Researcher: Our target is an ACT domain-containing protein from Motiliproteus. The site spans several of its strands, with neighbouring helices and loops, and the binder is a 94-residue minibinder.

Target sequence: MHRQMTVVSQDRPGLLVEVTSLLAEAGIDIRDLDSQEVGGQQFLKLICSDYDRGLAVLTAVGFQVIAQETVLIRLEDRPGALAQVARQLAEESVAVRGISLIQQSEGVGLVAISSDNDRRVREIFADALIN

Starting binder: SYKDKLEEKLEELVEKLEASGEIEAELEVEEDSIELDLEVTDSSDTTRFTVIFFGVDDEDYGFEQVVALGNFTIRIEVESDDDEEEVEVTATRR

The two are predicted to dock like this:
């Protein structure tokens, strides 16, 4: 029922206040909030009382938002990184349904993995795990 | 099959995004996978979004992702169970 979203931004002062103020002004309650900084980027994980409205509010002002309930890992290398992740999971007999990467030019990449075995994925990539 | 539906919807997405002139889009379709690559450059920064769908023929398949990229919110929702297939791929300008 409560779907998570992750705001991805260059690290800057006041990001948390800006995001929470936008949601509050729209009358959207925040049920859960966690912030993490990796490689000059800030990942703000949140659960809104109204997922669709929360997503609309944040994207309307230009935030990058990843809306998913899957395993999130950070990735520092770029060429072939997504294929390498997919290959490793296949070697561990994890059925990957979808895998995505968002990458800004100077930041770490955020990889989202949808699979049949989230627990195993979290074990395999424990050192890179964001959620 | 929902792979055919997903491919068709992704092709429509690519056409819309490229017509906007704001997002570069590329779609690669393989036998067992589909890859979508999106790129937007804003001033001095480039954001890339790549998604690869695997096992799109499976009996029970589900994938949902929503991403904000440039001036668009992109929603991908694929569900297949029993006798129903739902594929939604949209780009909405904010």
């Amino acid at each position: 029922m409560h779907r998570q979203m992750t705001v991805v931004s260059q690290d800057r002062p006041g990001l948390l206040v800006e995001v929470t103020s936008l949601l509050a002004e729209a009358g959207i309650d925040i049920r859960d909030l966690d912030s993490q900084e990796v490689g000059g980027q800030q990942f703000l994980k949140l659960i809104c009382s109204d997922y669709d409205r929360g997503l609309a509010v944040l994207t309307a002002v230009g935030f990058q938002v990843i809306a998913q309930e899957t395993v999130l890992i950070r990735l520092e290398d770029r060429p072939g990184a997504l294929a390498q992740v997919a290959r490793q999971l296949a070697e561990e007999s994890v059925a990957v349904r979808g895998i995505s990467l968002i990458q800004q030019s100077e930041g770490v990449g955020l990889v989202a993995i949808s699979s049949d075995n989230d627990r195993r994925v979290r074990e395999i990539f424990a050192d890179a795990l964001i959620n | 099959s929902y792979k055919d539906k997903l491919e068709e919807k992704l092709e429509e997405l690519v056409e819309k995004l490229e017509a906007s002139g704001e997002i570069e889009a590329e779609l690669e379709v393989e036998e067992d996978s589909i890859e979508l690559d999106l790129e937007v450059t804003d001033s001095s920064d480039t954001t890339r979004f790549t998604v690869i769908f695997f096992g799109v023929d499976d009996e029970d398949y589900g994938f949902e992702q929503v991403v904000a990229l440039g001036n668009f919110t992109i929603r991908i929702e694929v569900e297949s169970d029993d006798d129903e297939e739902e594929v939604e791929v949209t780009a909405t300008r904010r």

Modeller: Every structure and binding effect here is computed by a prediction model, not measured. At the start, the binder's third strand pairs through its backbone with the target strand around Ile99 and Leu101, while its fourth reaches the target helix bearing Leu55 and Thr59. Each step is compared with the reference, the best design so far.

Researcher: What does V51S do, in the third strand?

Modeller: Predicted binding is about the same, so the reference stays. Binder Val51 rests against target Ser100, and serine hydrogen-bonds to it instead, while binder Phe54 loses touch with target Ala86. The polar gain may just offset the lost packing.

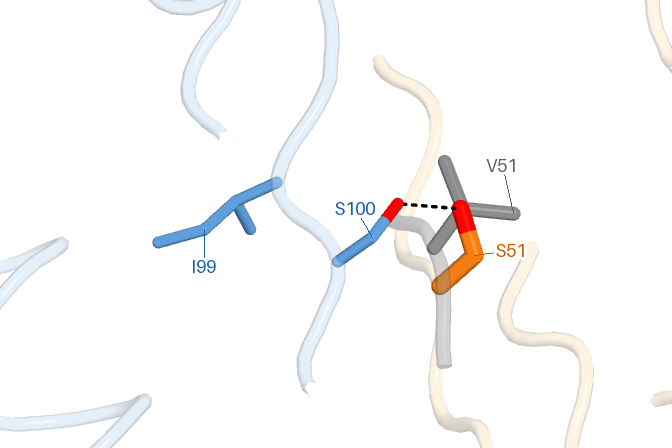
V51S beside target Ile99 and Ser100, with the old side chain gray, the new one orange and target residues blue. Dashes in these pictures mark polar contacts in a single prediction; some don't hold up in repeat predictions, and the text doesn't count them.

Researcher: And F54V, further along that strand?

Modeller: It is predicted to weaken binding and is dropped. Binder Phe54 lies against target Ala86 and Val96. Valine keeps the backbone hydrogen bond to target Arg97 but loses that packing, probably because it is too short to reach the nonpolar patch.

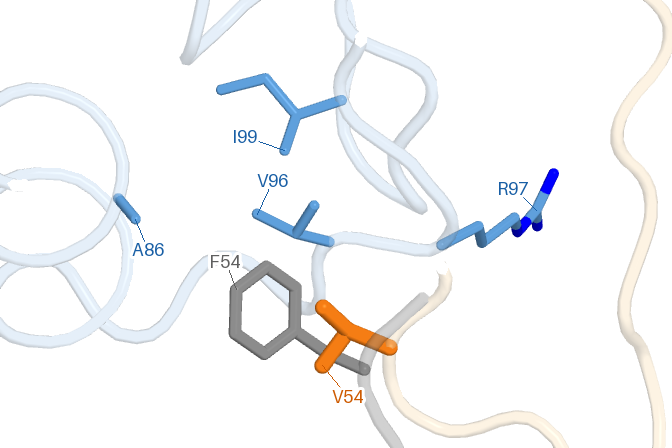
F54V with target Ala86, Val96, Arg97 and Ile99.

Researcher: What about A68V, in the fourth strand?

Modeller: It is predicted to strengthen binding and becomes the reference. Alanine touches target Thr59; valine also reaches target Gly62 and makes a backbone hydrogen bond to target Gln64. Its extra methyl groups plausibly fill space where the helix ends. Elsewhere, binder Thr73 meets target Thr59, and binder Arg75 gains a salt bridge to target Asp52.

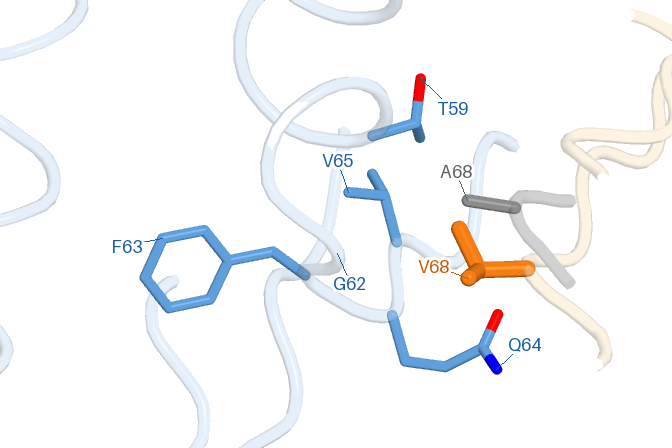
A68V with target Thr59, Gly62, Phe63 and Gln64.

Researcher: How does D45N+V67S fare, in a loop and the fourth strand?

Modeller: By the model, it is about as likely to bind, and is not kept. Binder Asp45 only grazes target Ser105, and asparagine has no stable partner. Serine gives up most of binder Val67's packing against target Ile102. A new salt bridge from binder Arg48 to target Asp77 may compensate.

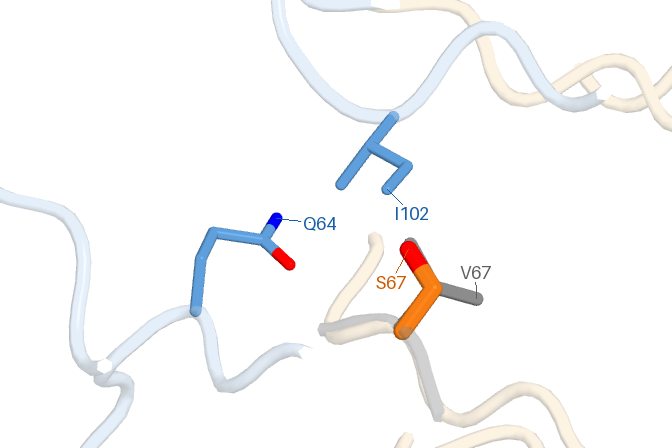
V67S with target Gln64 and Ile102.

Researcher: And E64D+V67L, both in the fourth strand?

Modeller: Predicted binding hardly moves, so the reference holds. Binder Glu64 has a salt bridge to target Arg3 and a hydrogen bond to target Tyr51, but sits near negatively charged target Asp52. The shorter aspartate loses attraction and repulsion alike, which may balance out. Leucine preserves valine's contact with target Ile102.

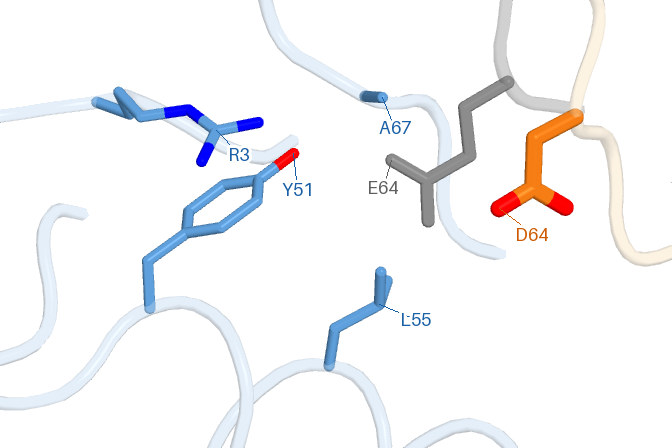
E64D with target Arg3, Tyr51, Leu55 and Ala67.

Researcher: F49V+Y61N removes an aromatic ring from each of those strands. What happens?

Modeller: The complex is predicted to be about as stable, and neither mutation is kept. Binder Val49 retains phenylalanine's contact with target Ile102, though not Ser100. Binder Asn61 still lies against target Arg97, without tyrosine's hydrogen bond to its backbone. Neither ring seems essential.

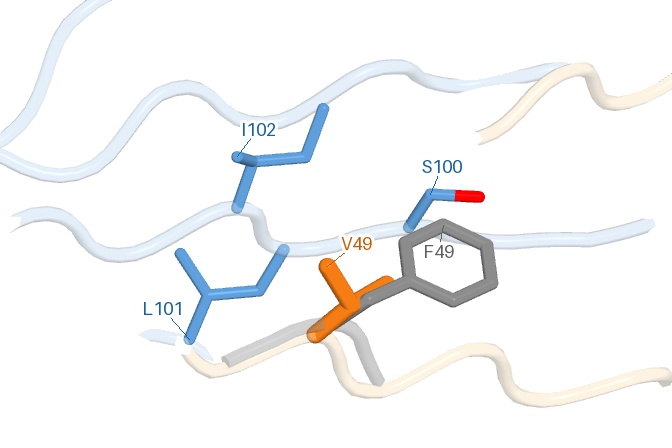
F49V with target Ser100, Leu101 and Ile102.

Researcher: What comes of V51I+V56F?

Modeller: This design is predicted to bind more weakly and is set aside. Binder Ile51 touches target Ser100 as valine does, and binder loop position 56 has no lasting contact with either side chain. Binder Val66 slips off target Ala67, but that also happens in harmless steps, so the contacts leave the decline unexplained.

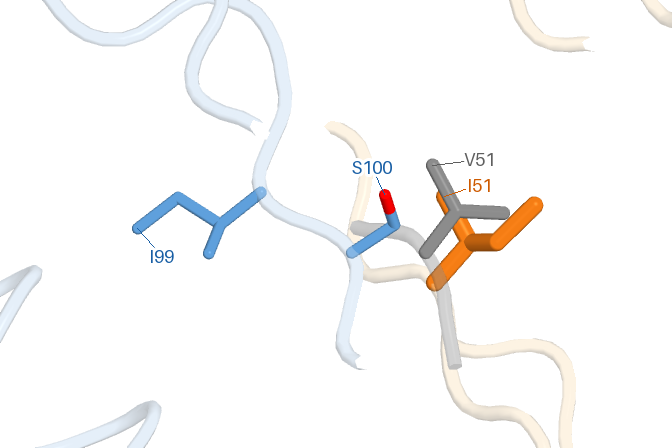
V51I with target Ile99 and Ser100.

Researcher: And F54M+R94K?

Modeller: There is little predicted change, and the reference stays. Binder Met54 keeps phenylalanine's packing with target Val96 and backbone bond to Arg97, while losing target Ile99. A long nonpolar side chain apparently substitutes where the shorter valine cannot. At the binder's tail, lysine loses arginine's contacts with target Ala60 and Gly62, suggesting that they contribute little.

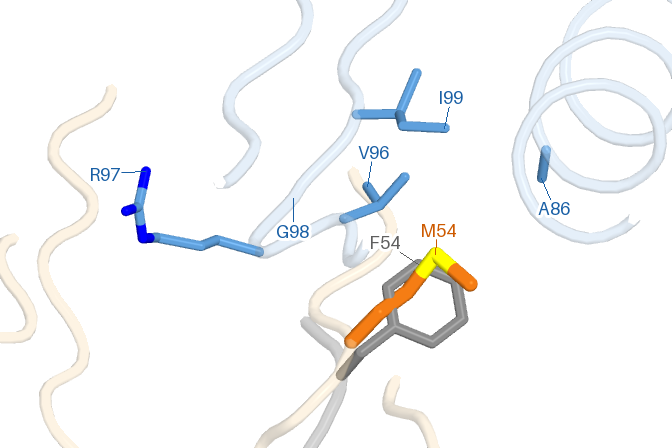
F54M with target Ala86, Val96, Arg97 and Ile99.

Researcher: What does T50Q+F53L do to the third strand?

Modeller: The pair is predicted to improve binding, and both mutations join the reference. Binder Gln50, like threonine, sits against target Leu82 and pairs with the backbone of target Leu101. Binder Leu53, like phenylalanine, only brushes target Arg97 and Gly98. These contacts do not explain the gain, and neither mutation can be credited alone.

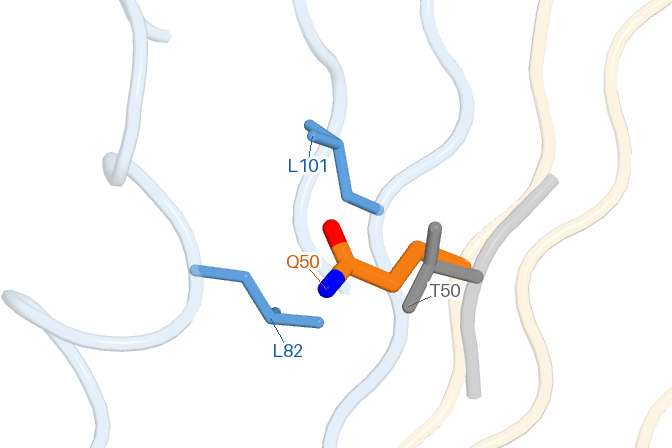
T50Q with target Leu82 and Leu101.

Researcher: How about G62V, in the fourth strand?

Modeller: Modelled binding stays level, so glycine remains. Binder Gly62 skims target Arg97 and Ser114, while valine makes a backbone hydrogen bond to that arginine. Valine generally suits strands better than glycine, but neither that preference nor the bond brings an evident benefit.

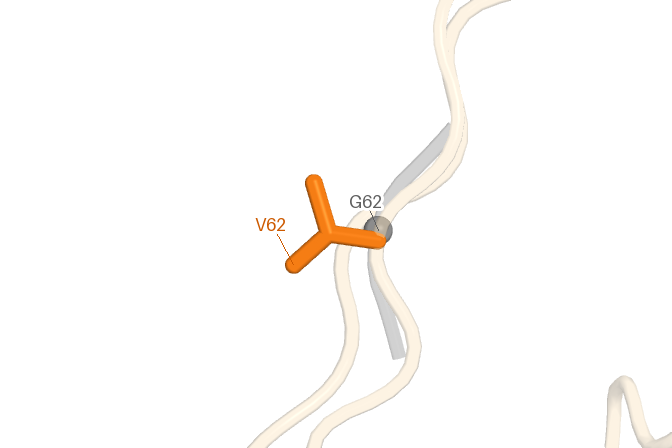
G62V, with no target residue close enough to be drawn.

Researcher: And V51S+G62E?

Modeller: Together they are predicted to stabilize the complex, giving a new reference. Binder Ser51 keeps valine's contact with target Ser100 and adds a hydrogen bond, a natural match between small hydroxyl side chains. Binder Glu62 gains the backbone bond to target Arg97, despite lying near the like charge of target Glu69. Binder Phe54 also gains packing with target Arg97 and Ile99. Serine alone is neutral in the starting design, as is valine with that same backbone bond, so the gain may come from glutamate or from the combination.

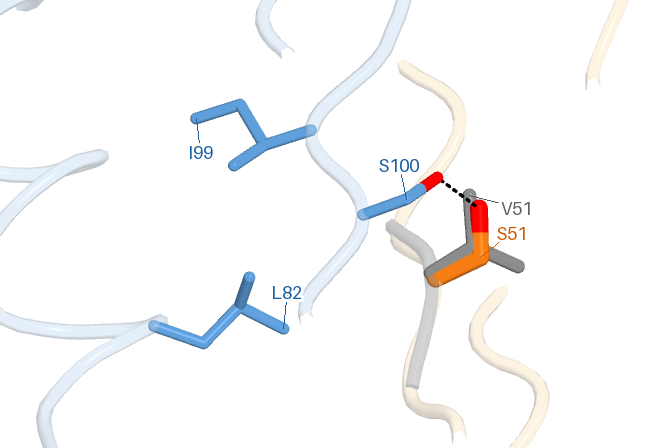
V51S with target Leu82, Ile99 and Ser100.

Researcher: What about R48K+Q50Y, in the third strand?

Modeller: That is predicted to impair binding and is discarded. Binder Arg48 and Gln50 pair with the backbones of target Gln103 and Leu101. After the change, those bonds pass to binder Phe49 and Ser51, and binder position 50 trades target Leu82 for Ile102. The strand appears to slip by a residue, which either mutation could cause.

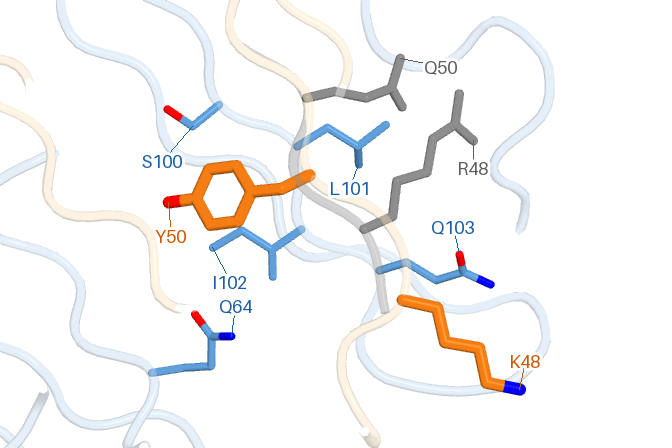
R48K+Q50Y with target Leu101, Ile102 and Gln103, the old binder laid onto the new pose.

Researcher: And I52V+L53E, on the same strand?

Modeller: By the model, it is far less likely to bind, so the reference stands. Binder Ile52 presses against target Leu82 and pairs with the backbone of target Ile99; valine scarcely reaches either. Binder position 53 stays marginal to target Arg97 and Gly98. Lost nonpolar packing is a plausible cause, though the added charge may also matter.

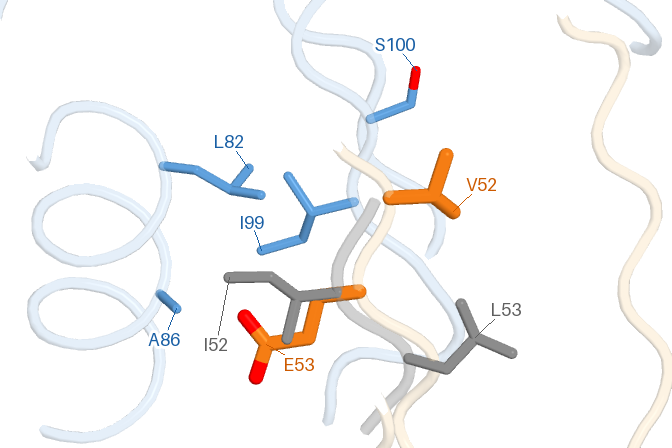
I52V+L53E with target Leu82, Ala86 and Ile99, the old binder laid onto the new pose.

Researcher: How does F54D+V66W turn out?

Modeller: It is predicted to weaken binding greatly and is dropped. Binder Asp54 keeps its backbone bond but loses phenylalanine's packing with target Val96, Arg97 and Ile99. In the fourth strand, tryptophan extends valine's contact with target Leu55 to Ala56 and Thr59. The loss at binder position 54 echoes F54V, although tryptophan's bulk could contribute too.

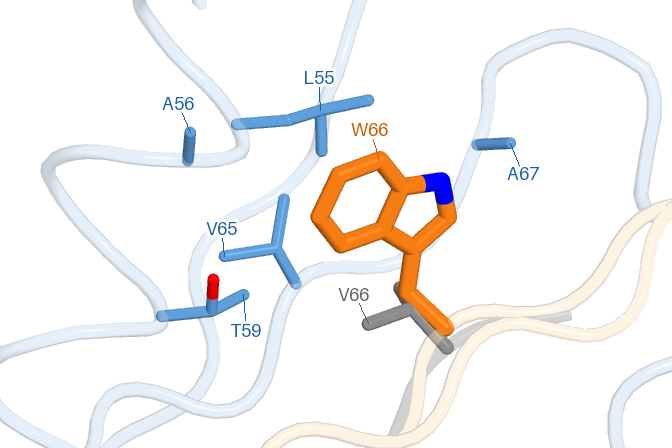
V66W with target Leu55, Ala56, Thr59 and Ala67.

Researcher: What does I52M+L53A give?

Modeller: A design predicted to bind more weakly, which is not kept. Binder Met52 retains the contact with target Leu82 and the backbone bond to target Ile99, and binder Ala53 remains peripheral. Further off, binder Thr46 loses its hydrogen bond to target Gln64. Branched isoleucine may hold the strand better than flexible methionine, but shortening the neighbour could equally be responsible.

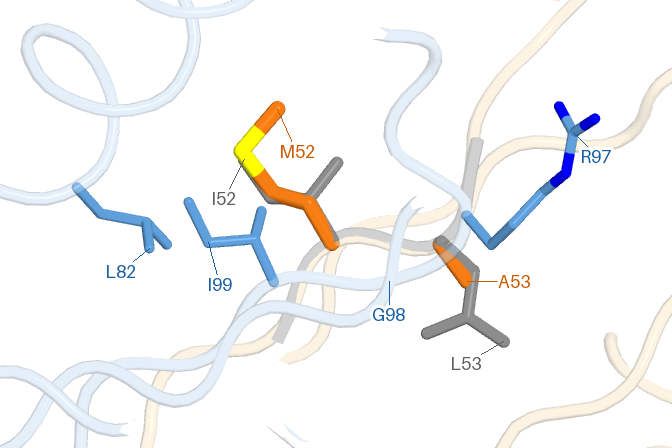
I52M+L53A with target Leu82, Arg97, Gly98 and Ile99.

Researcher: And F49K+F63Y, across the third and fourth strands?

Modeller: Predicted binding is essentially unchanged, as is the reference. Binder position 49 leaves target Ser100 and Ile102 to pair with Gln103. Binder Tyr63 spreads from target Gly98 onto Arg97 and Ser114. That broader contact may offset the hydrogen bonds lost from binder Asp45, Thr46 and Thr47.

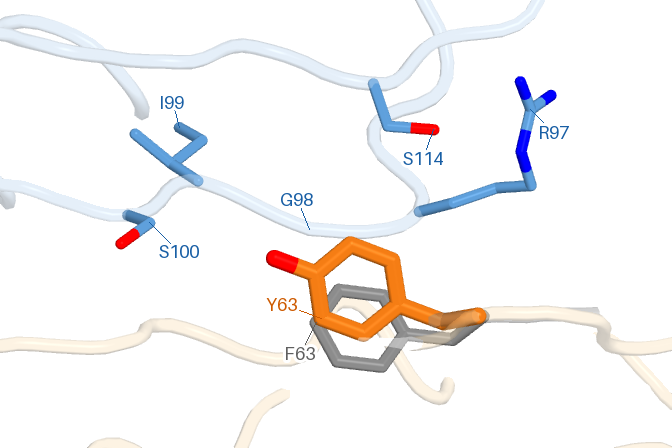
F63Y with target Arg97, Gly98 and Ser114.

Researcher: What about T47Q+Q65R, on those same strands?

Modeller: It is predicted to destabilize the complex severely and is set aside. Binder Thr47 hydrogen-bonds to the backbone of target Gln103 and touches target Ser105, whereas glutamine makes no lasting contact. Binder position 65 goes from resting on target Ser100 to hydrogen-bonding with it and with target Gly98. Threonine may secure the end of the strand pairing, though a cost from the larger, charged arginine cannot be excluded.

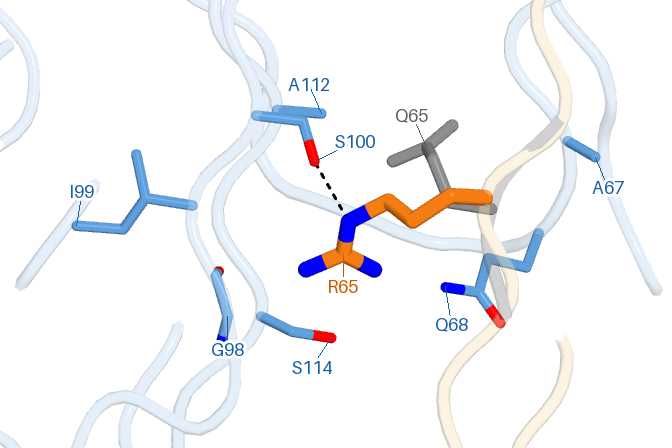
Q65R with target Gly98, Ile99, Ser100 and Ser114.

Researcher: How does V66Q+T73S do, in the fourth and fifth strands?

Modeller: It is less likely to bind, by the model, and is dropped. Binder Gln66 still touches target Leu55 and adds Thr59, while binder Ser73 swaps packing against that threonine for a hydrogen bond. This helix face may prefer compact nonpolar contact. Binder residues 45 to 47 also lose hydrogen bonds.

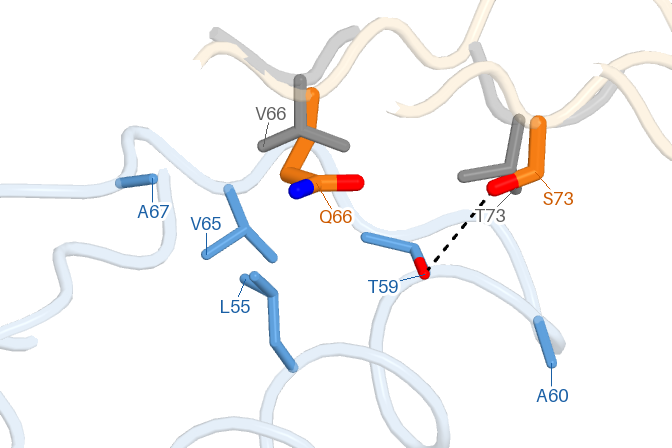
V66Q+T73S with target Leu55, Thr59, Ala60 and Ala67.

Researcher: And S44D+T73Q?

Modeller: The pair is predicted to impair binding sharply, so the reference is retained. In the loop, binder Asp44 loses serine's faint contact with target Ser105. Binder Gln73 keeps the packing with target Thr59 and adds a hydrogen bond. Binder residues 45 to 47 again lose bonds, but F49K+F63Y tolerates that, so the contacts do not fully explain so large a drop.

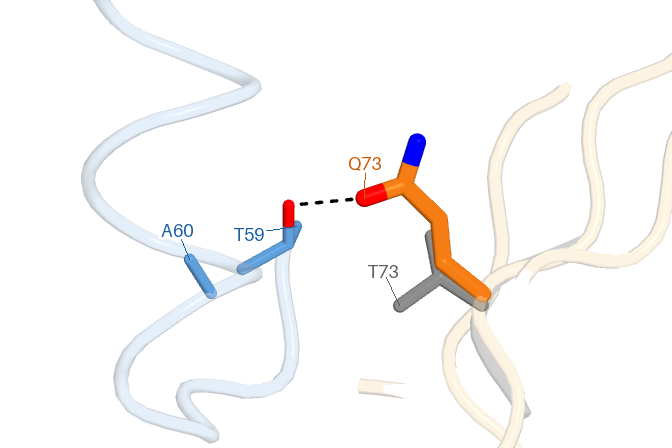
T73Q with target Thr59 and Ala60.

Researcher: Which design is best overall?

Modeller: The one carrying T50Q+V51S+F53L+G62E+A68V. It is predicted to bind far more tightly than the start, with a confidently modelled interface.

Final binder: SYKDKLEEKLEELVEKLEASGEIEAELEVEEDSIELDLEVTDSSDTTRFQSILFGVDDEDYEFEQVVVLGNFTIRIEVESDDDEEEVEVTATRR

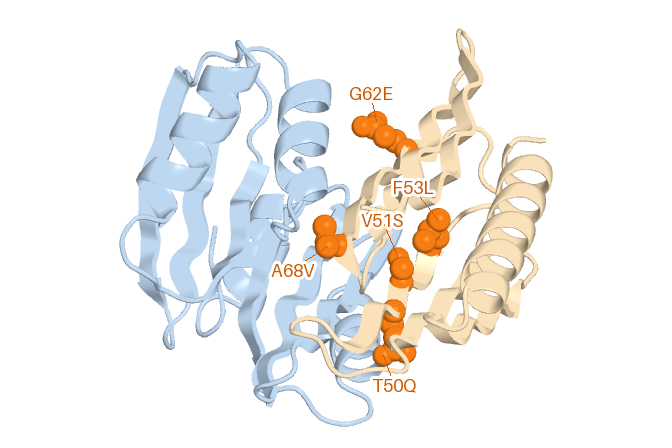
The whole final complex, with the target pale blue, the binder pale orange and side chains that differ from the start as orange spheres.

Researcher: So what does this target want from a binder?

Modeller: The predictions favor a binder strand paired with the target backbone from Arg97 to Gln103, with nonpolar side chains alongside: binder Ile52 against target Leu82, and phenylalanine or methionine at binder position 54 reaching target Val96. At the target helix they favor valine at binder position 68, the only gain traced to a single mutation. On evidence from paired changes, they also favor the binder's compact Val66 and Thr73, Thr47 at the start of the strand, Gln50 with Leu53, and Ser51 with Glu62. Binder positions 49, 61, 64, 67 and 94 appear more tolerant.

They disfavor a short side chain at binder position 54, changes that shift the strand pairing, and the tested pairs that replace binder Thr47, Ile52, Val66 or Thr73. Extra hydrogen bonds or bulk are not enough in themselves, since several designs gain them and are still predicted to bind more weakly.